The starting design was a 65-residue minibinder that laid two helices against a cytochrome b5 heme-binding domain-containing protein from Smittium. All structures here were modelled, and each effect on binding is a computed judgement of the interface, not a measurement.

Target: MPVASNKESGNRRLPRFARLKPGHSHLDWIKLTTSNVDLRGVDSIRPYSLEEVSKHNKRSDCWMIINNRIYNVTPYLPFHPGGKGELMRAAGKDGTQLFMEYHSWVNPHSMLKACLVGFLS

Starting design: MTEEERLAQAVYDGLKEWYHEAAAEYRYLLRNGASGRAIREARRTAENLVEELRYHEANMPIFRR

Structure prediction before any mutation:
């Protein structure tokens, strides 16, 4: 299939890049993740069941499974290029495909390692 | 390079690639008479990427010179 606009029903299209609020560029995210701010919200890295992850499905408490790693993406929501509503579609679930659609150009763990809470068991 | 600088460079390079693809999509839609909404959305995406790239260039040490 040739590349075409709009991929909602079978045509490939590029994801949108939303205008984010000042201070929420990807560079600002990188600076935040390299600061001493606690972005994980847990005491230790451990395995979690899918059921445990699914409970973290609110904008104020949002976890996401990406490549079997579990991240607290709550602080990342304002920085997401598709907007926070788009990322919330996979809240508390496996969001690997959704995240890679917007971040195919960067390793997801490199962007989110400061938010790592565990691994899917 | 520090890990922060390496990640910032990788992100910048990825955003450049995204911009080139978005600009090509915009031109494709114009040439093929796509709807005004589709054209405006593609243009907006390309414009937002330019703004992000300019912010990186102004605020990363490697790009300040």
């Amino acid at each position: 299939m040739p590349v075409a606009s709009n991929k909602e029903s079978g045509n490939r299209r590029l994801p949108r890049f939303a205008r984010l609020k000042p201070g929420h560029s990807h560079l600002d995210w990188i600076k935040l993740t390299t600061s001493n701010v606690d972005l994980r919200g847990v005491d230790s890295i451990r395995p979690y069941s899918l059921e445990e992850v699914s409970k973290h499905n609110k904008r104020s408490d949002c976890w996401m499974i990406i490549n079997n790693r579990i991240y607290n993406v709550t602080p990342y929501l304002p920085f997401h290029p598709g907007g926070k509503g788009e990322l919330m579609r996979a809240a508390g679930k496996d969001g690997t495909q959704l995240f890679m659609e917007y971040h195919s150009w960067v390793n997801p763990h490199s962007m989110l390692k400061a938010c790592l809470v565990g691994f899917l068991s | 390079m520090t890990e922060e600088e390496r990640l910032a460079q990788a992100v910048y390079d990825g955003l450049k690639e995204w911009y080139h693809e978005a600009a090509a999509e915009y031109r494709y839609l114009l040439r093929n008479g796509a709807s005004g909404r589709a054209i405006r959305e593609a243009r907006r995406t390309a414009e937002n990427l330019v703004e992000e790239l300019r912010y990186h260039e102004a605020n990363m040490p490697i790009f300040r010179r």

On the binder's first helix, L7 and V11 rested on target I30, L15 met target F17, and W18 nestled among target P15, F17, P81, Y102 and W105. On the second helix, T45, N48, L49 and E52 surrounded the loop residue F17, while Y55 and H56 lay against L27 in a target helix. Each round edited the incumbent, the best design so far.

## Round 1: T45W

With T45W, in the second helix, predicted binding was reduced. The threonine had lain against target R16 and F17 and hydrogen-bonded to the F17 backbone. Tryptophan's rigid double ring may have fitted this loop poorly, but the variant had no reliable pose in which to check.

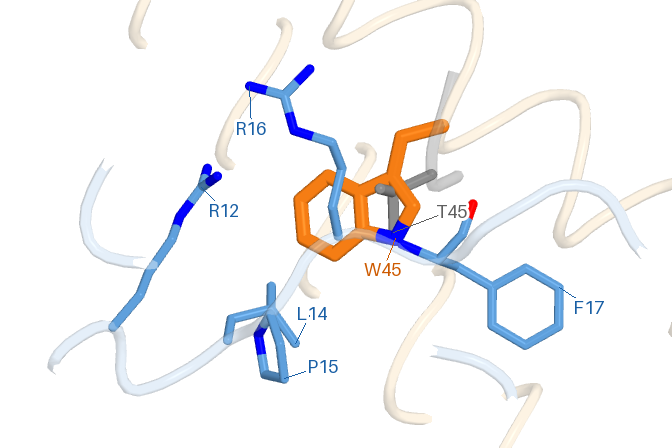
T45W near target R16 and F17, with the old side chain gray, the new one orange and target residues blue. Dashes in these pictures mark polar contacts in a single prediction; the discussion ignores those that don't recur across predictions.

## Round 2: Y55W

Y55W sharply reduced predicted binding. This second-helix tyrosine had contacted target S25, L27 and D28, hydrogen-bonding to the last. Tryptophan is wider and lacks the hydroxyl, either of which could have mattered, though the complex could not be modelled with confidence.

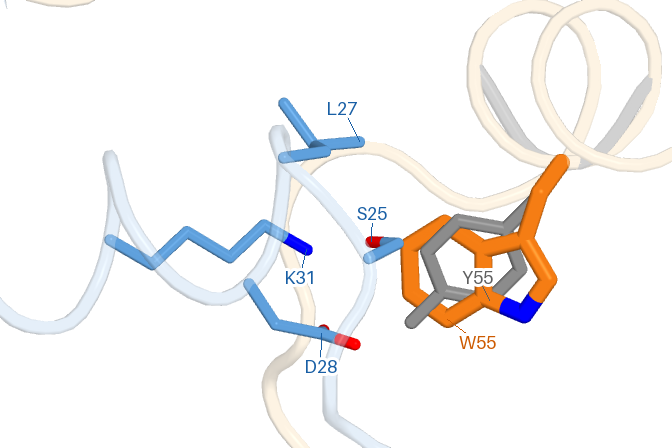
Y55W laid onto the earlier pose, beside target S25, L27 and D28.

## Round 3: E3Y

Predicted binding was greatly reduced by E3Y, near the start of the first helix. The glutamate had formed a salt bridge with target K113, which a neutral tyrosine cannot reproduce. Losing the charge or adding a ring may have been responsible, and no dependable pose emerged.

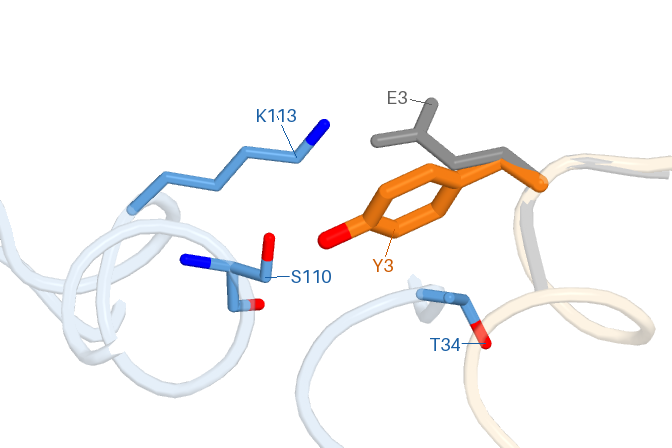
E3Y overlaid on the earlier pose, near target T34, S110 and K113.

## Round 4: E52K

The charge reversal E52K left predicted binding much reduced. From the second helix, E52 had touched target F17 and S25 and hydrogen-bonded to both the backbone and side chain of target H26. The variant's placement was uncertain, but lysine cannot accept hydrogen bonds as a carboxylate does, a likely cause.

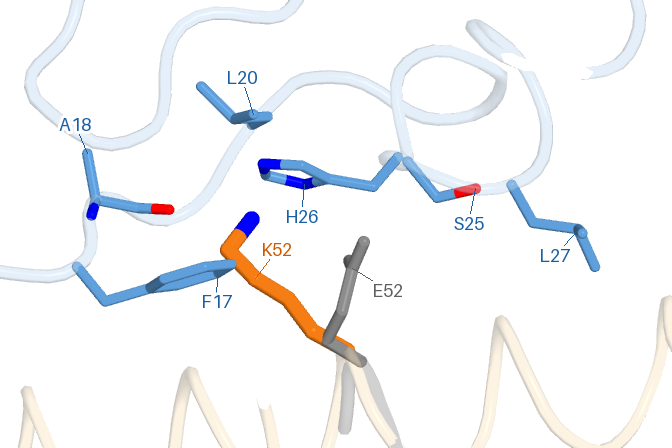
E52K placed on the earlier pose, among target F17, S25 and H26.

## Round 5: E41L+L49I

For E41L+L49I, both in the second helix, predicted binding was strongly reduced. E41 had made no lasting contact, whereas L49 had leaned on target F17. Isoleucine branches closer to the backbone and may have met that ring less well, but with paired edits and no trustworthy pose, the cause stayed open.

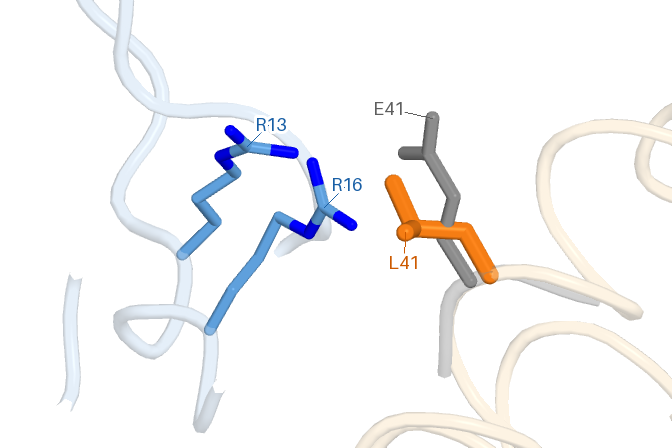
E41L laid onto the earlier pose, near target R13 and R16.

## Round 6: E17R+T45S

E17R+T45S improved predicted binding, and the variant became the incumbent. Binder E17, in the first helix, had lacked a steady partner, and the arginine only grazed target W105. S45 kept the contact with target R16 and the hydrogen bond to the F17 backbone, but no longer packed against F17.

Elsewhere, binder E25 gained a salt bridge to target R16, and binder N48 reached target A18. These additions may explain the gain, which could not be assigned to either edit alone.

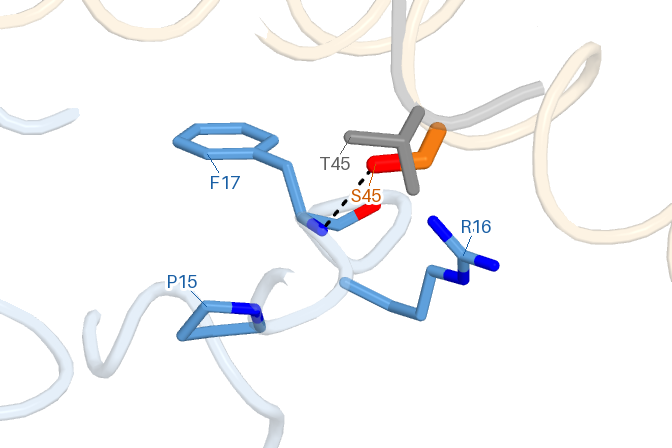
T45S beside target P15, R16 and F17.

## Round 7: W18R

Predicted binding was reduced with W18R, in the first helix. The tryptophan had touched target L14, P15, F17, P81, Y102 and W105. Arginine retained the hydrogen bond to the P15 backbone but packed only against L14 and W105. Its slender chain apparently left vacant some hydrophobic surface that the ring had covered.

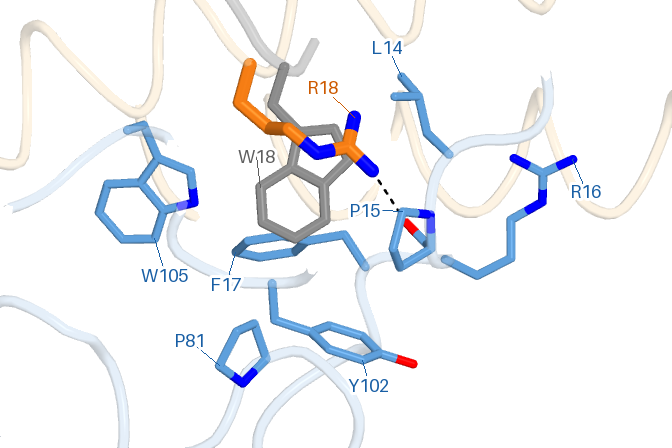
W18R among target L14, P15, F17, Y102 and W105.

## Round 8: A8K+L15R

A8K+L15R, both in the first helix, reduced predicted binding by a wide margin. A8 had brushed target L27 and I30, and L15 had rested on target F17. Long, charged side chains plausibly suited these nonpolar partners badly, although no convincing pose was found and the edits were not separated.

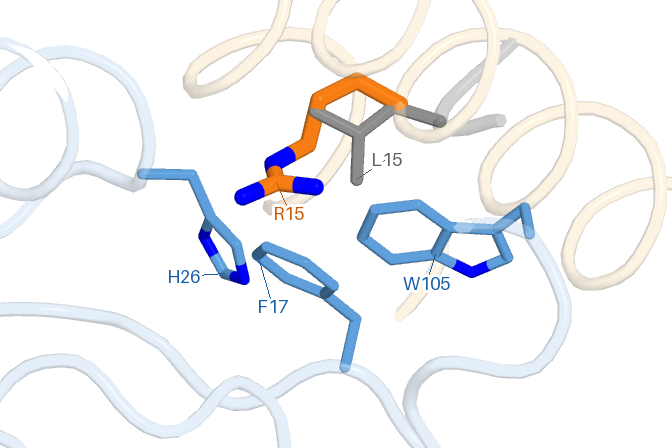
L15R set on the earlier pose, near target F17, H26 and W105.

## Round 9: L7V+L15G

With L7V+L15G, predicted binding was reduced. The binder adopted a different pose, in which V7 met target K31 in place of the leucine's partners I30, S110 and M111. G15 lost target F17 and only skimmed L27 and I30. Shrinking both leucines probably loosened the first helix's hold, and glycine also tends to destabilize helices.

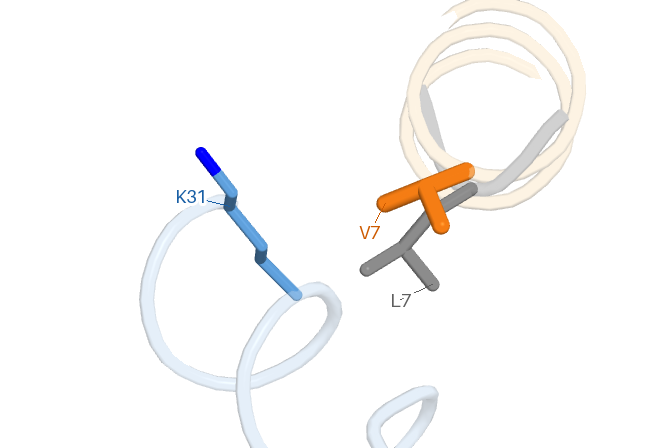
L7V near target K31, with the old binder laid onto the new pose.

## Round 10: Y28F+E52D

Y28F+E52D greatly reduced predicted binding. Binder Y28, in the first helix, had had no stable target contact, so suspicion fell on position 52. Aspartate keeps the charge but is one carbon shorter, perhaps too short to reach target H26. Lacking a reliable pose or a single-edit variant, this remained an inference.

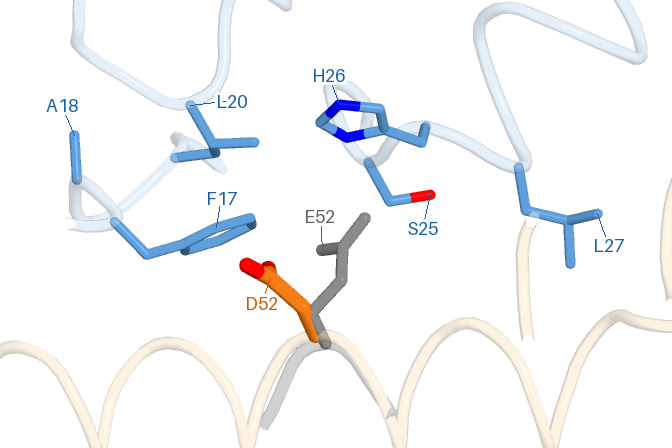
E52D overlaid on the earlier pose, near target F17, S25 and H26.

## Round 11: A38I+E52N

Predicted binding was reduced for A38I+E52N, both in the second helix. I38 gave up alanine's faint contact with target R16. N52 lost both hydrogen bonds to target H26 and merely brushed target A18 and L20. Binder L15 also left target F17, and a new salt bridge from binder E51 to target R19 did not compensate. The pattern suggested that position 52 needed glutamate's reach and charge together.

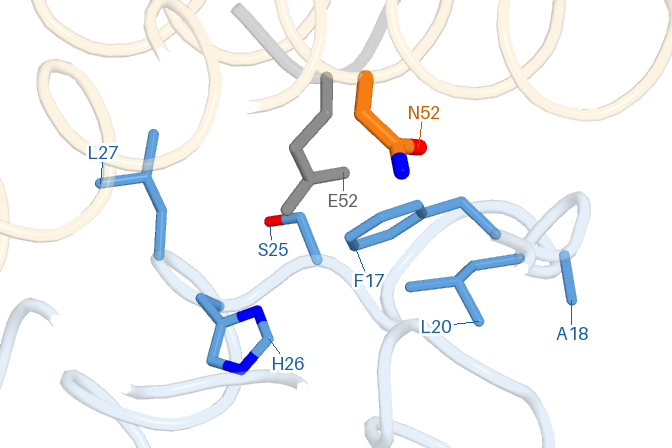
E52N near target A18, L20, S25 and H26.

## Round 12: H56F

H56F, late in the second helix, improved predicted binding and gave a new incumbent. Histidine had contacted target H26 and L27 and hydrogen-bonded to the L27 backbone. Phenylalanine gave up that bond but kept both neighbors and added target I30. A nonpolar ring seemed to suit this leucine and isoleucine surface better. Binder E4 also gained a salt bridge to target K31.

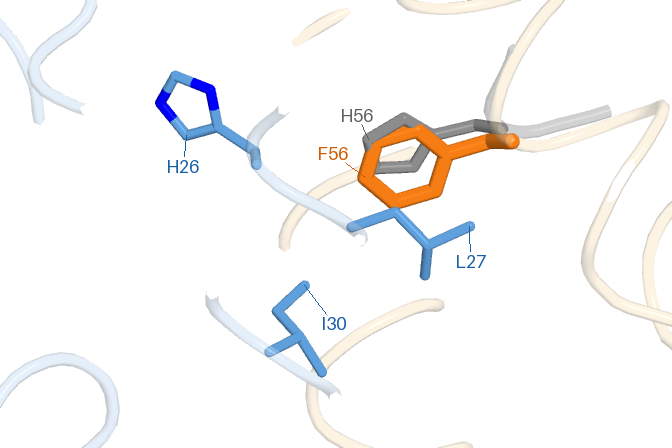
H56F against target H26, L27 and I30.

## Round 13: E4D+N48D

With E4D+N48D, predicted binding was sharply reduced. In the first helix, the shorter D4 still touched target T34 but lost the salt bridge to K31. In the second, D48 hydrogen-bonded to the backbone of target R19 instead of F17, perhaps because aspartate lacks asparagine's donor group. Binder F56 also slipped off target I30. Either edit could have driven the decline.

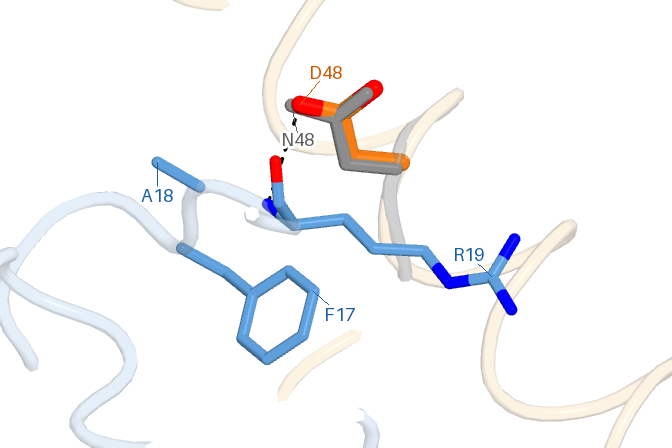
N48D near target F17, A18 and R19, with the old binder laid onto the new pose.

## Round 14: S45T+F56H

S45T+F56H restored two starting residues and markedly reduced predicted binding. T45 regained its packing against target F17, but H56 touched only target L27, losing H26 and I30. The salt bridge from binder E4 to target K31 also disappeared. This agreed with the benefit of phenylalanine in round 12, though threonine's share was not isolated.

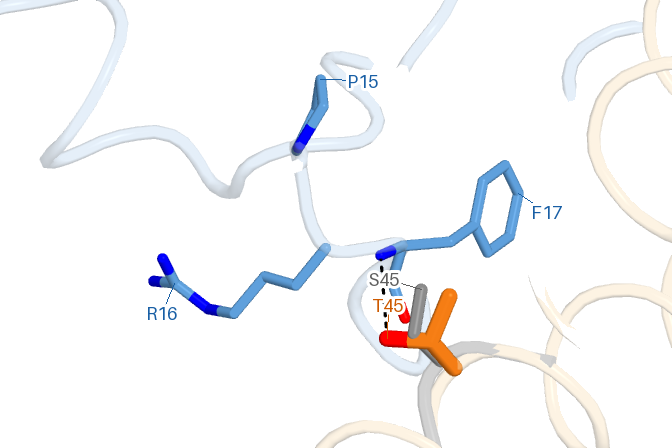
S45T beside target P15, R16 and F17.

## Round 15: W18R+S45Y

Predicted binding was improved by W18R+S45Y, and both edits entered the incumbent. In a shifted pose, binder R18 kept only target W105 of the tryptophan's partners. Y45 lost serine's backbone hydrogen bond but spread across target L14, P15, R16 and F17. Binder E51 and Y55 newly engaged target L20.

W18R alone had reduced predicted binding in round 7, on an earlier incumbent. Here the tyrosine may have taken over loop surface vacated by W18, which might also explain why a large ring fared differently in round 1, when W18 was present. S45Y was never tried alone.

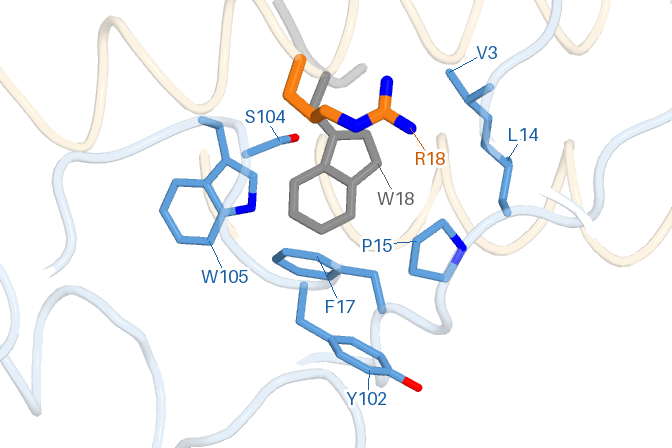
W18R near target L14, P15, F17 and W105.

## Round 16: L49A

L49A severely reduced predicted binding. The leucine had pressed against target F17, whereas alanine held no steady contact. The pose shifted, and the salt bridge from binder E4 to target K31 was lost. A methyl group was probably too small to support the second helix against the target's ring.

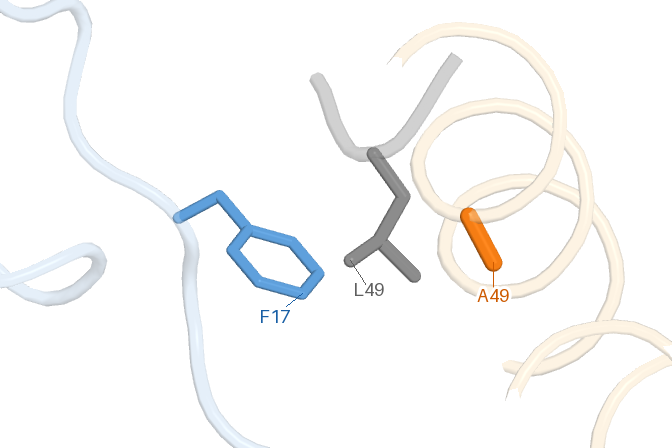
L49A beside target F17.

## The final design

The best design came from round 15 and differed from the start by E17R+W18R+T45Y+H56F. Its predicted binding was greatly improved, and its interface was modelled with confidence.

Final design: MTEEERLAQAVYDGLKRRYHEAAAEYRYLLRNGASGRAIREARRYAENLVEELRYFEANMPIFRR

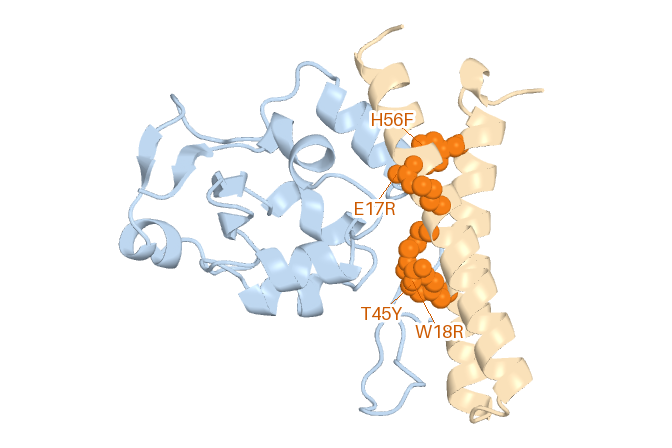
The whole final complex, with the target pale blue, the binder pale orange and side chains that differ from the start as orange spheres.

## What the predictions favor

The predictions favored hydrophobic cover for two target patches. Around target F17, that meant leucine at binder 49 and probably 15, plus tyrosine at 45 when paired with arginine at 18. With serine at 45, tryptophan was preferred at 18. Along target L27 and I30, the favored binder residues were phenylalanine at 56, tyrosine at 55 and probably leucine at 7.

Among polar positions, the predictions favored glutamate at binder 52, hydrogen-bonded to target H26, and glutamate over tyrosine at binder 3. Evidence from paired edits also supported binder N48 at the target F17 backbone and binder E4 opposite target K31.

The changes to avoid, by these predictions, were shortening or reversing the charge of binder E52, trimming the interface leucines, putting charges at both 8 and 15, and introducing tryptophan at 55, or at 45 alongside W18.